Antibody mutations against a Roseospira CdiI immunity protein

The most distinctive residue of the site was the methionine at the very start of the target chain, on a short loop beside an otherwise helical surface. The target was a CdiI immunity protein domain-containing protein from Roseospira, possibly just one domain of it, and the binder was an antibody Fv. All structures and binding changes described here were predicted by a computational model, and none was observed in an experiment.

Target sequence: MAAFPHLDQLFGGYLHQDFDAVHGSFEEAVADFARTDPSRVEPLRQEMTRFLAHYGADADAEYTRRYGGDIALAAPDETAAALFGEIDALLVAAR

Starting Fv: VH: QVQLQQSGAELVRPGTSVKISCKASGYTFTSYFIGWVKQRPGHGLEWIGDIVPSSGNTNYNEKFKGKATLTADTSSSTAYMQLSSLTSEDSAVYFCATGDYDGDYWGQGTTLTVSS VL: DIQMTQSSSSFSVSLGDRTTITCKASEDIFSNVAWFQQKPGNAPRLLISGASILQTGVPSRFSGSGSGKDYTLSITSLQTEDVATYYCQQDLTLTLTFGGGTKLEIK

Here is the predicted structure of the unmutated complex.
């Protein structure tokens, strides 16, 4: 029911806890996701929009439950929406 | 061992209401939404709506607005669907479901028969 | 709402054959497709998410593909336990919609 498979691929394969060692930076990890298979960029972008719309006020909690083990929302003003906005901008730039 | 246990079959008269329960166990109830699906014999699957148990936030299929009301009780880990103003068109099997990236989990189904 | 059309309501296949089941969306859905299997008397079971991502415990003879509006579920080397009804679902939008289902029978 709650399927976000491209988010799962991004965080499971690219933004995992060792992403610095493998990709060099957060920005390069996102760029490598996009370069490896460009066809998954648009599905990922749609999933980020759907995730935020579906969970509304619960989005930060759900993000933390699914992905917080690898990329935590560390500061009080960090939100899933802000992080997904950064990822979206990087995906567009990596085209 | 995630389990969704639904309430039993219902035989009811037209014009009445019914409330179907879906009790969750084996996972953190507030971490996943609960979806509801209708299946009429020979008519396939229809999504009714879903609920985020922690906030009570709901999304409904427009076809079921005014027919279905979704609620959740976090203290009992139970989701509910109330169906109102019942007609023969409401006779179906109703499923609750939840899931994550690792799989989906479904209740066993609740058969509703609306008989004149 | 996005409509999902499965053009075949049922068909028969021989054991061991390759079978494809198709699903067409009314607009682009960017691989936001799930495939479900349902056997009589049981709840549906998720097989494929994200158009092509096989769920844990699903036999590798199942696969999914497609893009845009057109998506397929493939079963290679059909087994007797694959007799079921198969549904596609789009999950791009908050109003989830299913295809009408395709019943698979062994001839």
């Amino acid at each position: 029911m709650a399927a976000f498979p491209h988010l799962d691929q991004l965080f499971g394969g690219y933004l995992h806890q060792d992403f610095d060692a493998v990709h060099g930076s957060f920005e390069e990890a996102v760029a490598d996701f996009a370069r490896t298979d460009p066809s998954r960029v648009e599905p990922l972008r749609q999933e980020m929009t759907r995730f935020l719309a579906h969970y509304g006020a619960d989005a930060d909690a759900e993000y933390t439950r699914r992905y917080g083990g690898d990329i935590a929302l560390a500061a009080p003003d960090e939100t899933a929406a802000a992080l997904f906005g950064e990822i979206d901008a990087l995906l567009v730039a990596a085209r | 061992q995630v389990q969704l246990q639904q309430s039993g079959a219902e035989l009811v008269r037209p014009g009445t209401s019914v409330k179907i329960s879906c009790k969750a166990s084996g996972y953190t109830f507030t971490s996943y939404f609960i979806g509801w699906v209708k299946q009429r014999p020979g008519h396939g699957l229809e999504w009714i709506g879903d609920i985020v148990p922690s906030s009570g936030n709901t999304n409904y299929n427009e076809k079921f607005k005014g027919k279905a009301t979704l609620t959740a009780d976090t203290s009992s880990s139970t989701a509910y669907m109330q169906l109102s103003s019942l007609t023969s068109e409401d006779s179906a099997v109703y499923f609750c479901a939840t899931g994550d990236y690792d799989g989906d989990y479904w209740g066993q189904g609740t058969t509703l028969t609306v008989s004149s | 709402d996005i409509q999902m059309t499965q053009s075949s309501s049922s068909f028969s296949v021989s054991l061991g054959d390759r079978t494809t089941i198709t699903c067409k969306a009314s607009e682009d859905i960017f691989s936001n497709v799930a495939w479900f299997q349902q056997k009589p008397g049981n709840a549906p079971r998720l097989l494929i998410s994200g158009a092509s991502i096989l769920q844990t415990g699903v036999p590798s003879r199942f696969s999914g593909s497609g893009s845009g509006k057109d998506y397929t579920l493939s079963i290679t080397s059909l087994q007797t336990e694959d007799v079921a009804t198969y549904y596609c679902q789009q999950d791009l939008t908050l109003t989830l919609t299913f295809g009408g289902g395709t019943k698979l029978e062994i001839k």

Antibody residues carry the label VH or VL and are numbered sequentially along each chain, without an antibody numbering scheme. Residues with no chain label belong to the target. Each variant was made from the best design up to that point, called the reference, and compared with it.

In the starting complex, VH CDR-H1 met Arg65, CDR-H2 lay along His54, Tyr55 and Asp58, and CDR-H3 reached Met1 and Asp8. VL covered Pro5, Gln9 and the helical stretch from Glu42 to His54.

1. The predicted effect of VL G50N on affinity was detrimental. VL Gly50, in CDR-L2, had only grazed Pro5 and His6, and with asparagine there the model could not place the antibody reliably. Glycine takes little room and allows unusual backbone angles, either of which may have mattered. The starting design remained the reference.

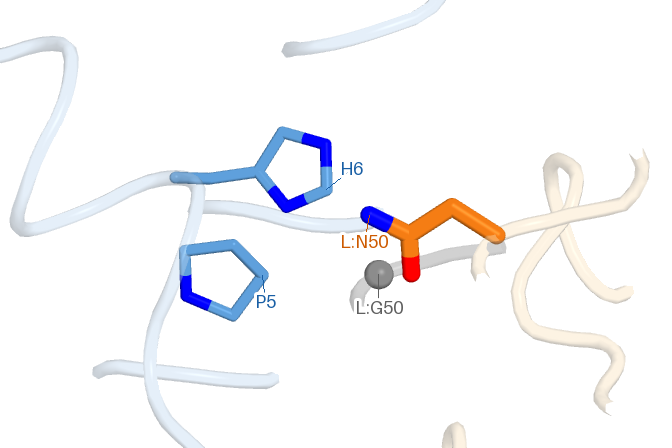
VL G50N is shown near Pro5 and His6, with the old side chain gray, the new one orange and target residues blue, as in all the close-ups. Only one of the repeated predictions is pictured each time, with dashes for its possible hydrogen bonds; the text follows the consensus of the predictions, so the two can differ.

2. VH N59F produced weaker predicted binding and was dropped. VH Asn59, in CDR-H2, had sat at the fringe of His54. An aromatic ring can stack against histidine, but this variant gave no dependable complex. A small polar side chain may have suited the spot better, although so faint a contact explained little.

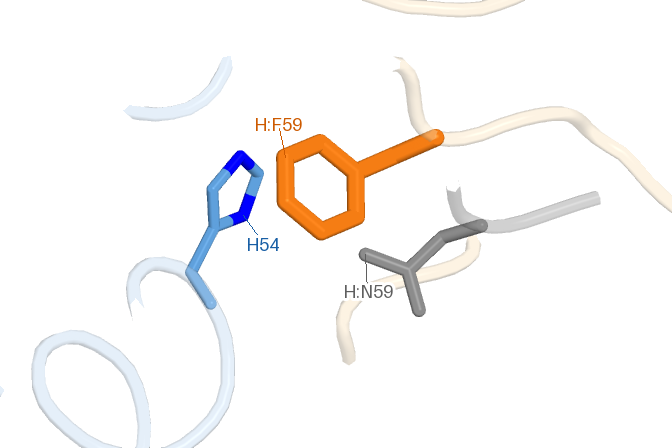
VH N59F is shown with the target's His54.

3. VH Y101R seemed, in the model, to help binding. VH Tyr101, in CDR-H3, had packed against Asp8. Arginine kept that contact, lay against Arg66 and Tyr67, hydrogen-bonded to the Arg66 backbone and formed a salt bridge with Asp70. Its long stem and positive tip plausibly suited a patch that offered both a packing surface and acidic groups. Elsewhere, VL Asn32 gained a hydrogen bond to Arg50, while VH Ser31 stopped packing against Arg65 and VH Asn57 lost its bond to the His54 backbone. This variant became the reference.

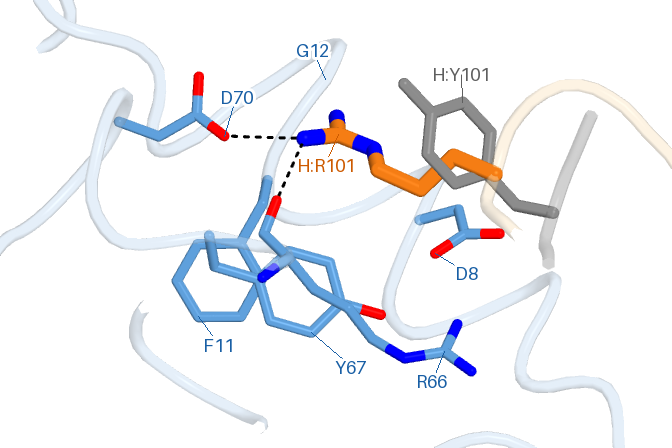
VH Y101R is shown among Asp8, Phe11, Gly12, Arg66, Tyr67 and Asp70.

4. Judged against the reference, VH S31N conferred diminished predicted binding and was set aside. VH Ser31, in CDR-H1, had by then only marginal contact with Glu62 and Arg65. Asparagine is also polar but somewhat larger, and it left the binding position uncertain. The contacts did not reveal why.

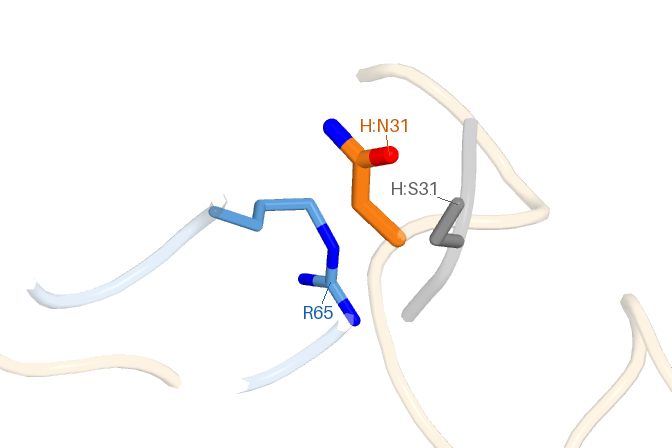
VH S31N is shown beside the target's Arg65.

5. No real effect on affinity was expected from VH A97G. VH Ala97, at the base of CDR-H3, had packed against Met1, whereas glycine hardly reached it. That methyl group apparently contributed little, even though it met a hydrophobic partner. With no gain, the reference kept its alanine.

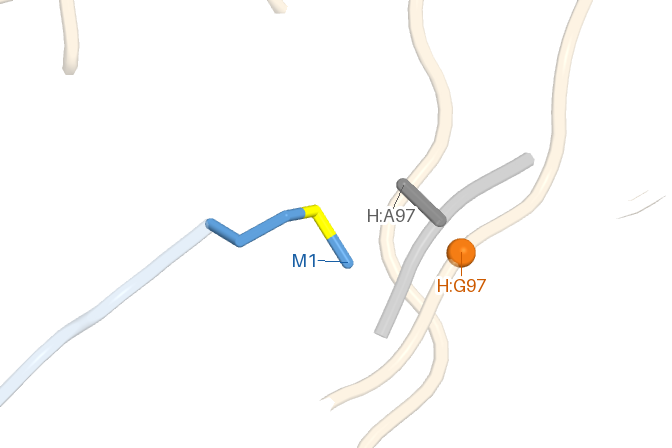
VH A97G is shown with the target's Met1.

6. What VL G50P produced was much weaker modelled binding, so it was discarded. The glycine's light contact with Pro5 and His6 gave way to a complex that could not be modelled with confidence. Proline adds bulk and restricts the backbone. Together with the asparagine result, this suggested that CDR-L2 needed glycine's small size or flexibility here.

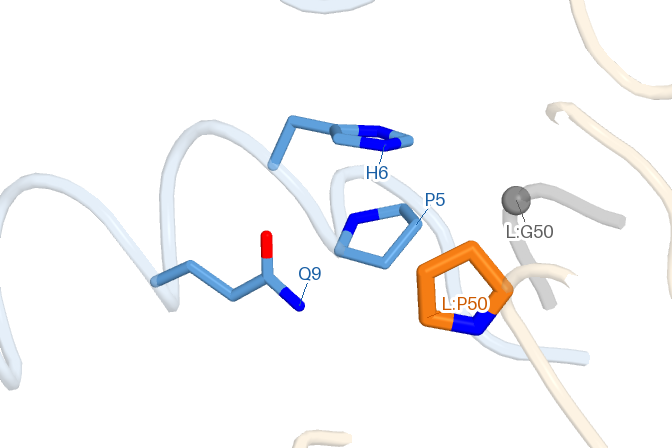
VL G50P is shown near Pro5, His6 and Gln9.

7. VL L92Y appeared to hurt predicted binding badly and was not kept. VL Leu92, in CDR-L3, had rested against Gln46, but the tyrosine variant had no trustworthy placement on the target. The longer, rigid ring may have been too large for the space that leucine filled.

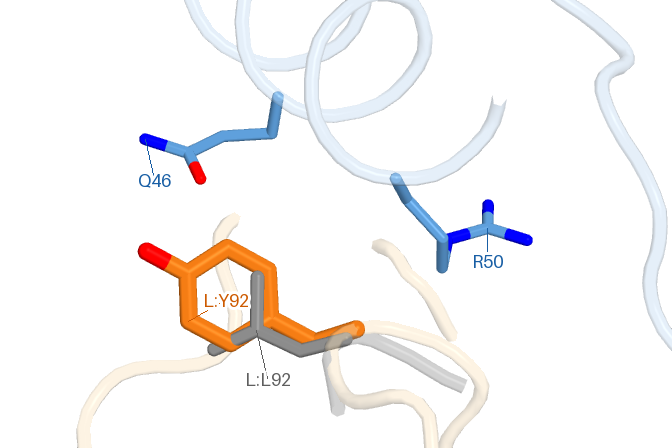
VL L92Y, laid onto the earlier design's pose, is shown with Gln46 and Arg50.

8. Compared with the reference, VH D50G conferred essentially no change in computed binding. VH Asp50, in CDR-H2, had just brushed His54, and glycine made no lasting contact with the target. The carboxylate seemed to offer little at this stage, but removing it brought no benefit either, so aspartate stayed.

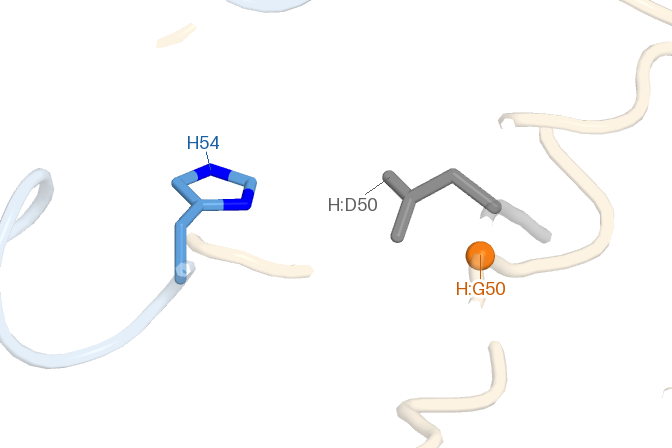
VH D50G is shown with the target's His54.

9. The computed effect of VH R101G on affinity was unfavorable. Glycine removed the side chain that had packed against Asp8, Arg66 and Tyr67 and paired with Asp70, and no reliable complex emerged. This fitted a useful role for the arginine, without separating its charge from its reach. The reference was unchanged.

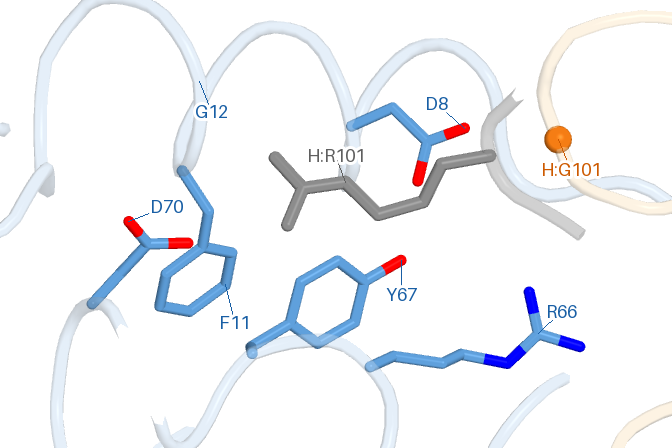
VH R101G is shown among Asp8, Phe11, Gly12, Arg66, Tyr67 and Asp70.

10. VH R101M led to weaker predicted binding and was rejected. Methionine resembles arginine's long, flexible stem, but it cannot form the salt bridge with Asp70 or donate a side-chain hydrogen bond to the Arg66 backbone. The model was unsure where this variant sat. Length and hydrophobic surface alone seemed insufficient.

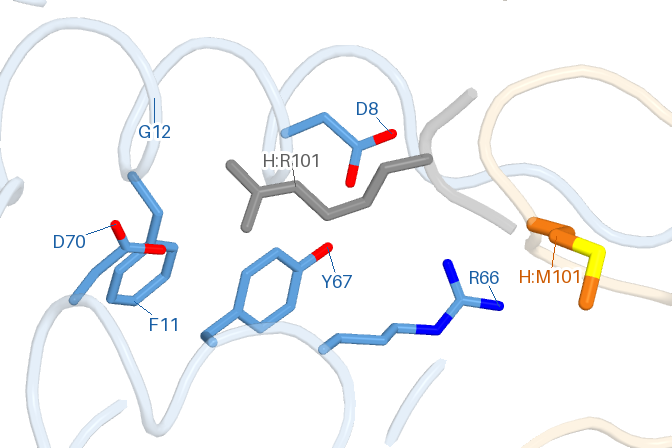
VH R101M, laid onto the earlier design's pose, is shown with Asp8, Phe11, Gly12, Arg66, Tyr67 and Asp70.

11. VH R101N seemed to hurt binding severely in the prediction, and arginine was retained. Asparagine can donate hydrogen bonds, but it is neutral and probably too short to span the patch from Asp8 to Asp70. Again the complex was poorly defined, so no contacts explained why the loss exceeded that with glycine.

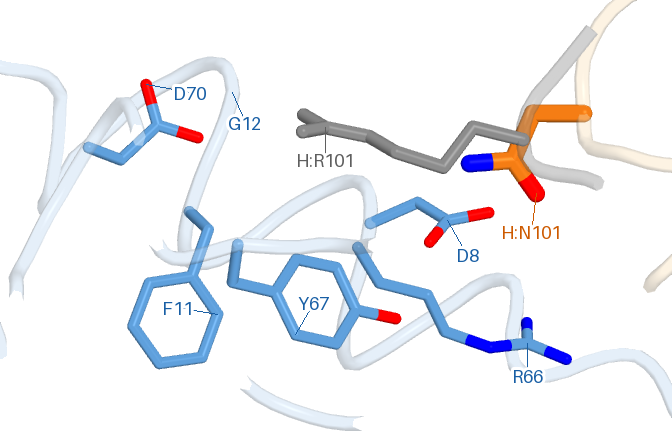
VH R101N is shown among Asp8, Phe11, Gly12, Arg66, Tyr67 and Asp70.

12. Set against the reference, VL L92I left predicted binding about the same. Isoleucine packed against Gln46 as leucine had. Taken with the tyrosine result, this suggested that the position accepted a change in branching more readily than a large polar ring. Leucine stayed in the reference.

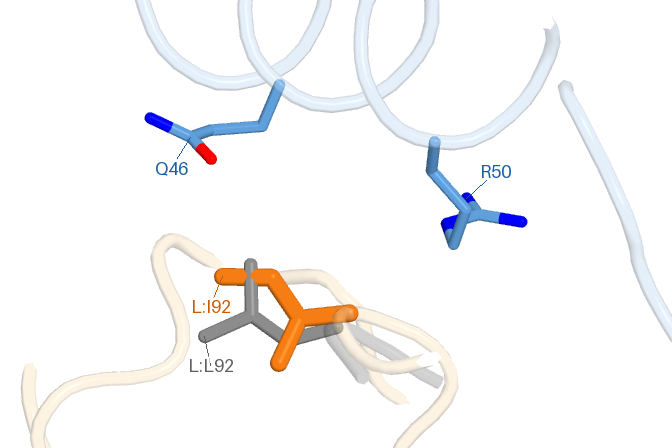
VL L92I is shown with Gln46 and Arg50.

13. The predicted effect of VL N32L on affinity was strongly beneficial. VL Asn32, in CDR-L1, had hydrogen-bonded to Arg50. Leucine gave up that bond and packed against Pro43 and Glu47 instead. A proline ring and the methylene groups of glutamate both offer nonpolar surface, and covering them was probably worth more than a hydrogen bond that water could also supply. This variant became the reference, carrying VH Y101R along with it.

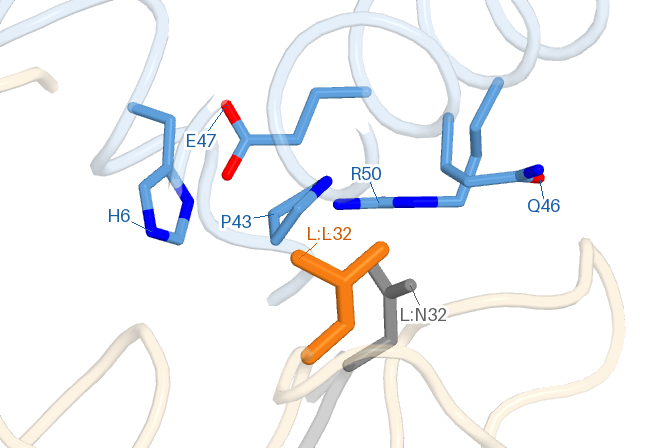
VL N32L is shown among His6, Pro43, Gln46, Glu47 and Arg50.

14. VL L32S produced far weaker computed binding, and leucine was kept. The packing against Pro43 and Glu47 disappeared, and serine found no consistent partner on the target. VH Ser31 regained its packing against Arg65, evidently without making up the loss. Both polar residues tried at VL position 32 thus trailed leucine, supporting the value of nonpolar bulk there.

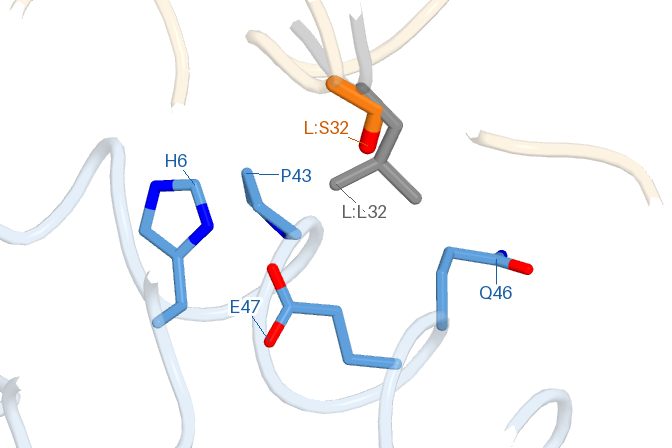
VL L32S is shown with His6, Pro43, Gln46 and Glu47.

15. VH R101W appeared to harm modelled binding and was not adopted. Arginine had packed against Asp8 and Tyr67 and bonded to the Arg66 backbone and Asp70, whereas tryptophan held no stable target contact. VH Phe33 gained packing against Ala2, and VH Asp50 lost a hydrogen bond to His54 that the reference had by then acquired. As with the original tyrosine, an aromatic ring seemed a poor substitute for a flexible, charged side chain.

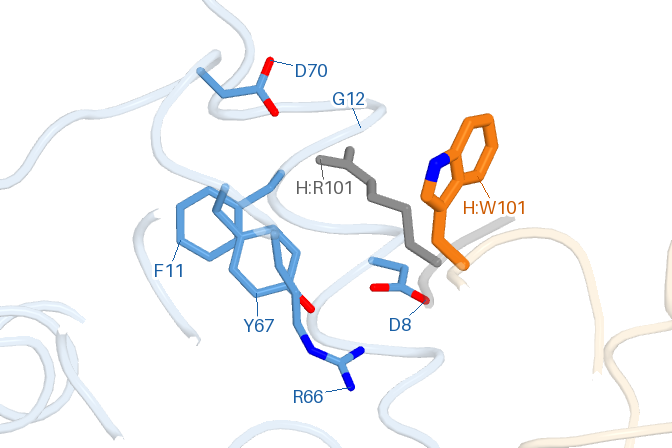
VH R101W is shown among Asp8, Phe11, Gly12, Arg66, Tyr67 and Asp70.

16. Judged against the reference, VH G99E conferred improved predicted binding. VH Gly99, in CDR-H3, had made a backbone hydrogen bond to Arg65. Glutamate exchanged this for packing against Ala3 and a salt bridge with Arg66, although it also brought a negative charge close to Asp8. The new pairing presumably outweighed that repulsion, but other contacts shifted too. VH Ser31 gained packing against Arg65, VL Leu32 against Gln46 and VL Ile53 against His6, while VL Asp91 lost its packing and salt bridge with Arg50. This variant became the reference.

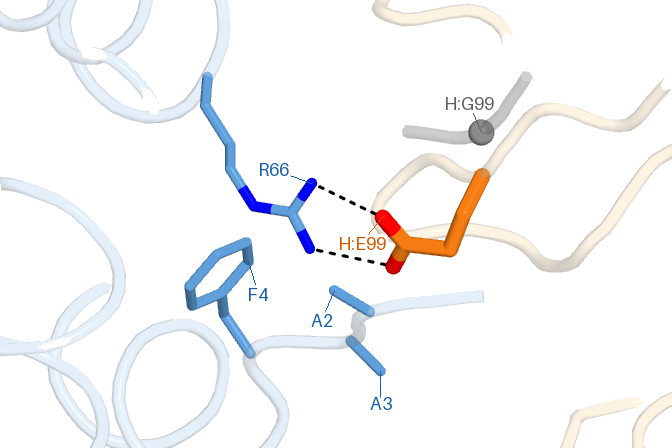
VH G99E is shown with Ala2, Ala3, Phe4 and Arg66.

17. The expected effect of VH R101V on affinity was detrimental. Valine still packed against Asp8 and Arg66, but it lost Tyr67, the hydrogen bond to the Arg66 backbone and the salt bridge with Asp70. VL Asp91 recovered its packing and salt bridge with Arg50, while VL Thr93 lost a backbone hydrogen bond to that residue. Partial packing apparently could not replace arginine's reach and charge, and the reference stood.

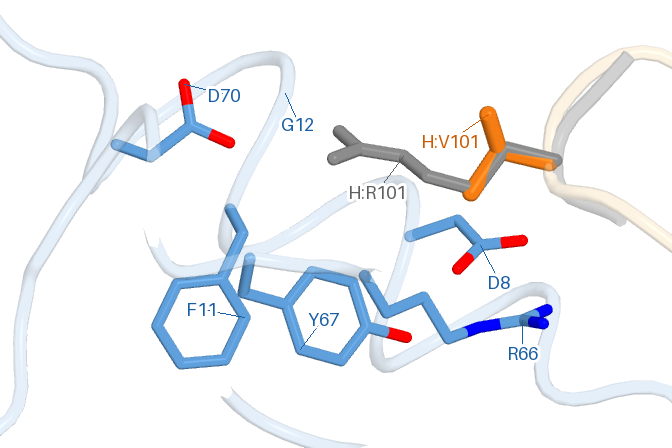
VH R101V is shown among Asp8, Phe11, Gly12, Arg66, Tyr67 and Asp70.

The best design overall was variant 16, which combined VH Y101R, VL N32L and VH G99E. Its predicted binding was far better than that of the starting Fv, and its interface was modelled with confidence.

Final Fv: VH: QVQLQQSGAELVRPGTSVKISCKASGYTFTSYFIGWVKQRPGHGLEWIGDIVPSSGNTNYNEKFKGKATLTADTSSSTAYMQLSSLTSEDSAVYFCATEDRDGDYWGQGTTLTVSS VL: DIQMTQSSSSFSVSLGDRTTITCKASEDIFSLVAWFQQKPGNAPRLLISGASILQTGVPSRFSGSGSGKDYTLSITSLQTEDVATYYCQQDLTLTLTFGGGTKLEIK

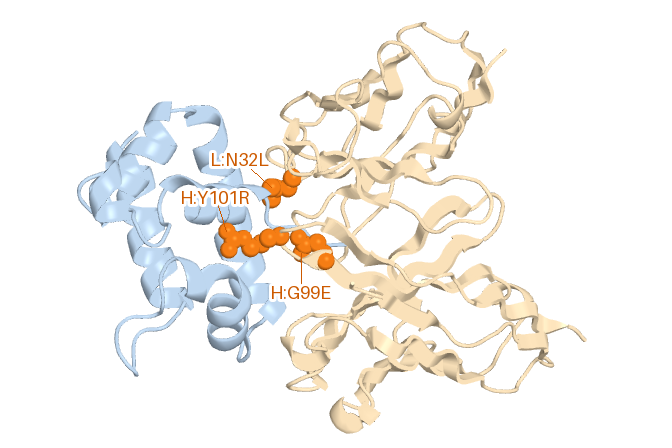
The whole final complex is shown with the target pale blue, the binder pale orange and the side chains that differ from the start as orange spheres.

Around the mutated positions lay a broad set of contacts whose individual worth went mostly untested. Met1 was surrounded by VH Phe33, VH Ala97, VH Trp106 and VL Leu96. VH Ser31 and VH Tyr32 held Arg65, VH Ser55 and VH Asn57 hydrogen-bonded to Asp58, and VL CDR-L3 ran along Gln46, Arg50, Ala53 and His54.

For this target, the predictions favored arginine at VH 101, reaching across Asp8, Arg66 and Tyr67 to Asp70, and glutamate at VH 99, pairing with Arg66. They favored a nonpolar side chain, leucine, at VL 32 against Pro43, Gln46 and Glu47, and either leucine or isoleucine at VL 92 against Gln46. Glycine was tolerated at VH 50 and VH 97 but gained nothing. The changes they disfavored were neutral residues at VH 101, small polar residues at VL 32, tyrosine at VL 92, asparagine or proline in place of VL Gly50, and the larger side chains tried at VH Ser31 and VH Asn59.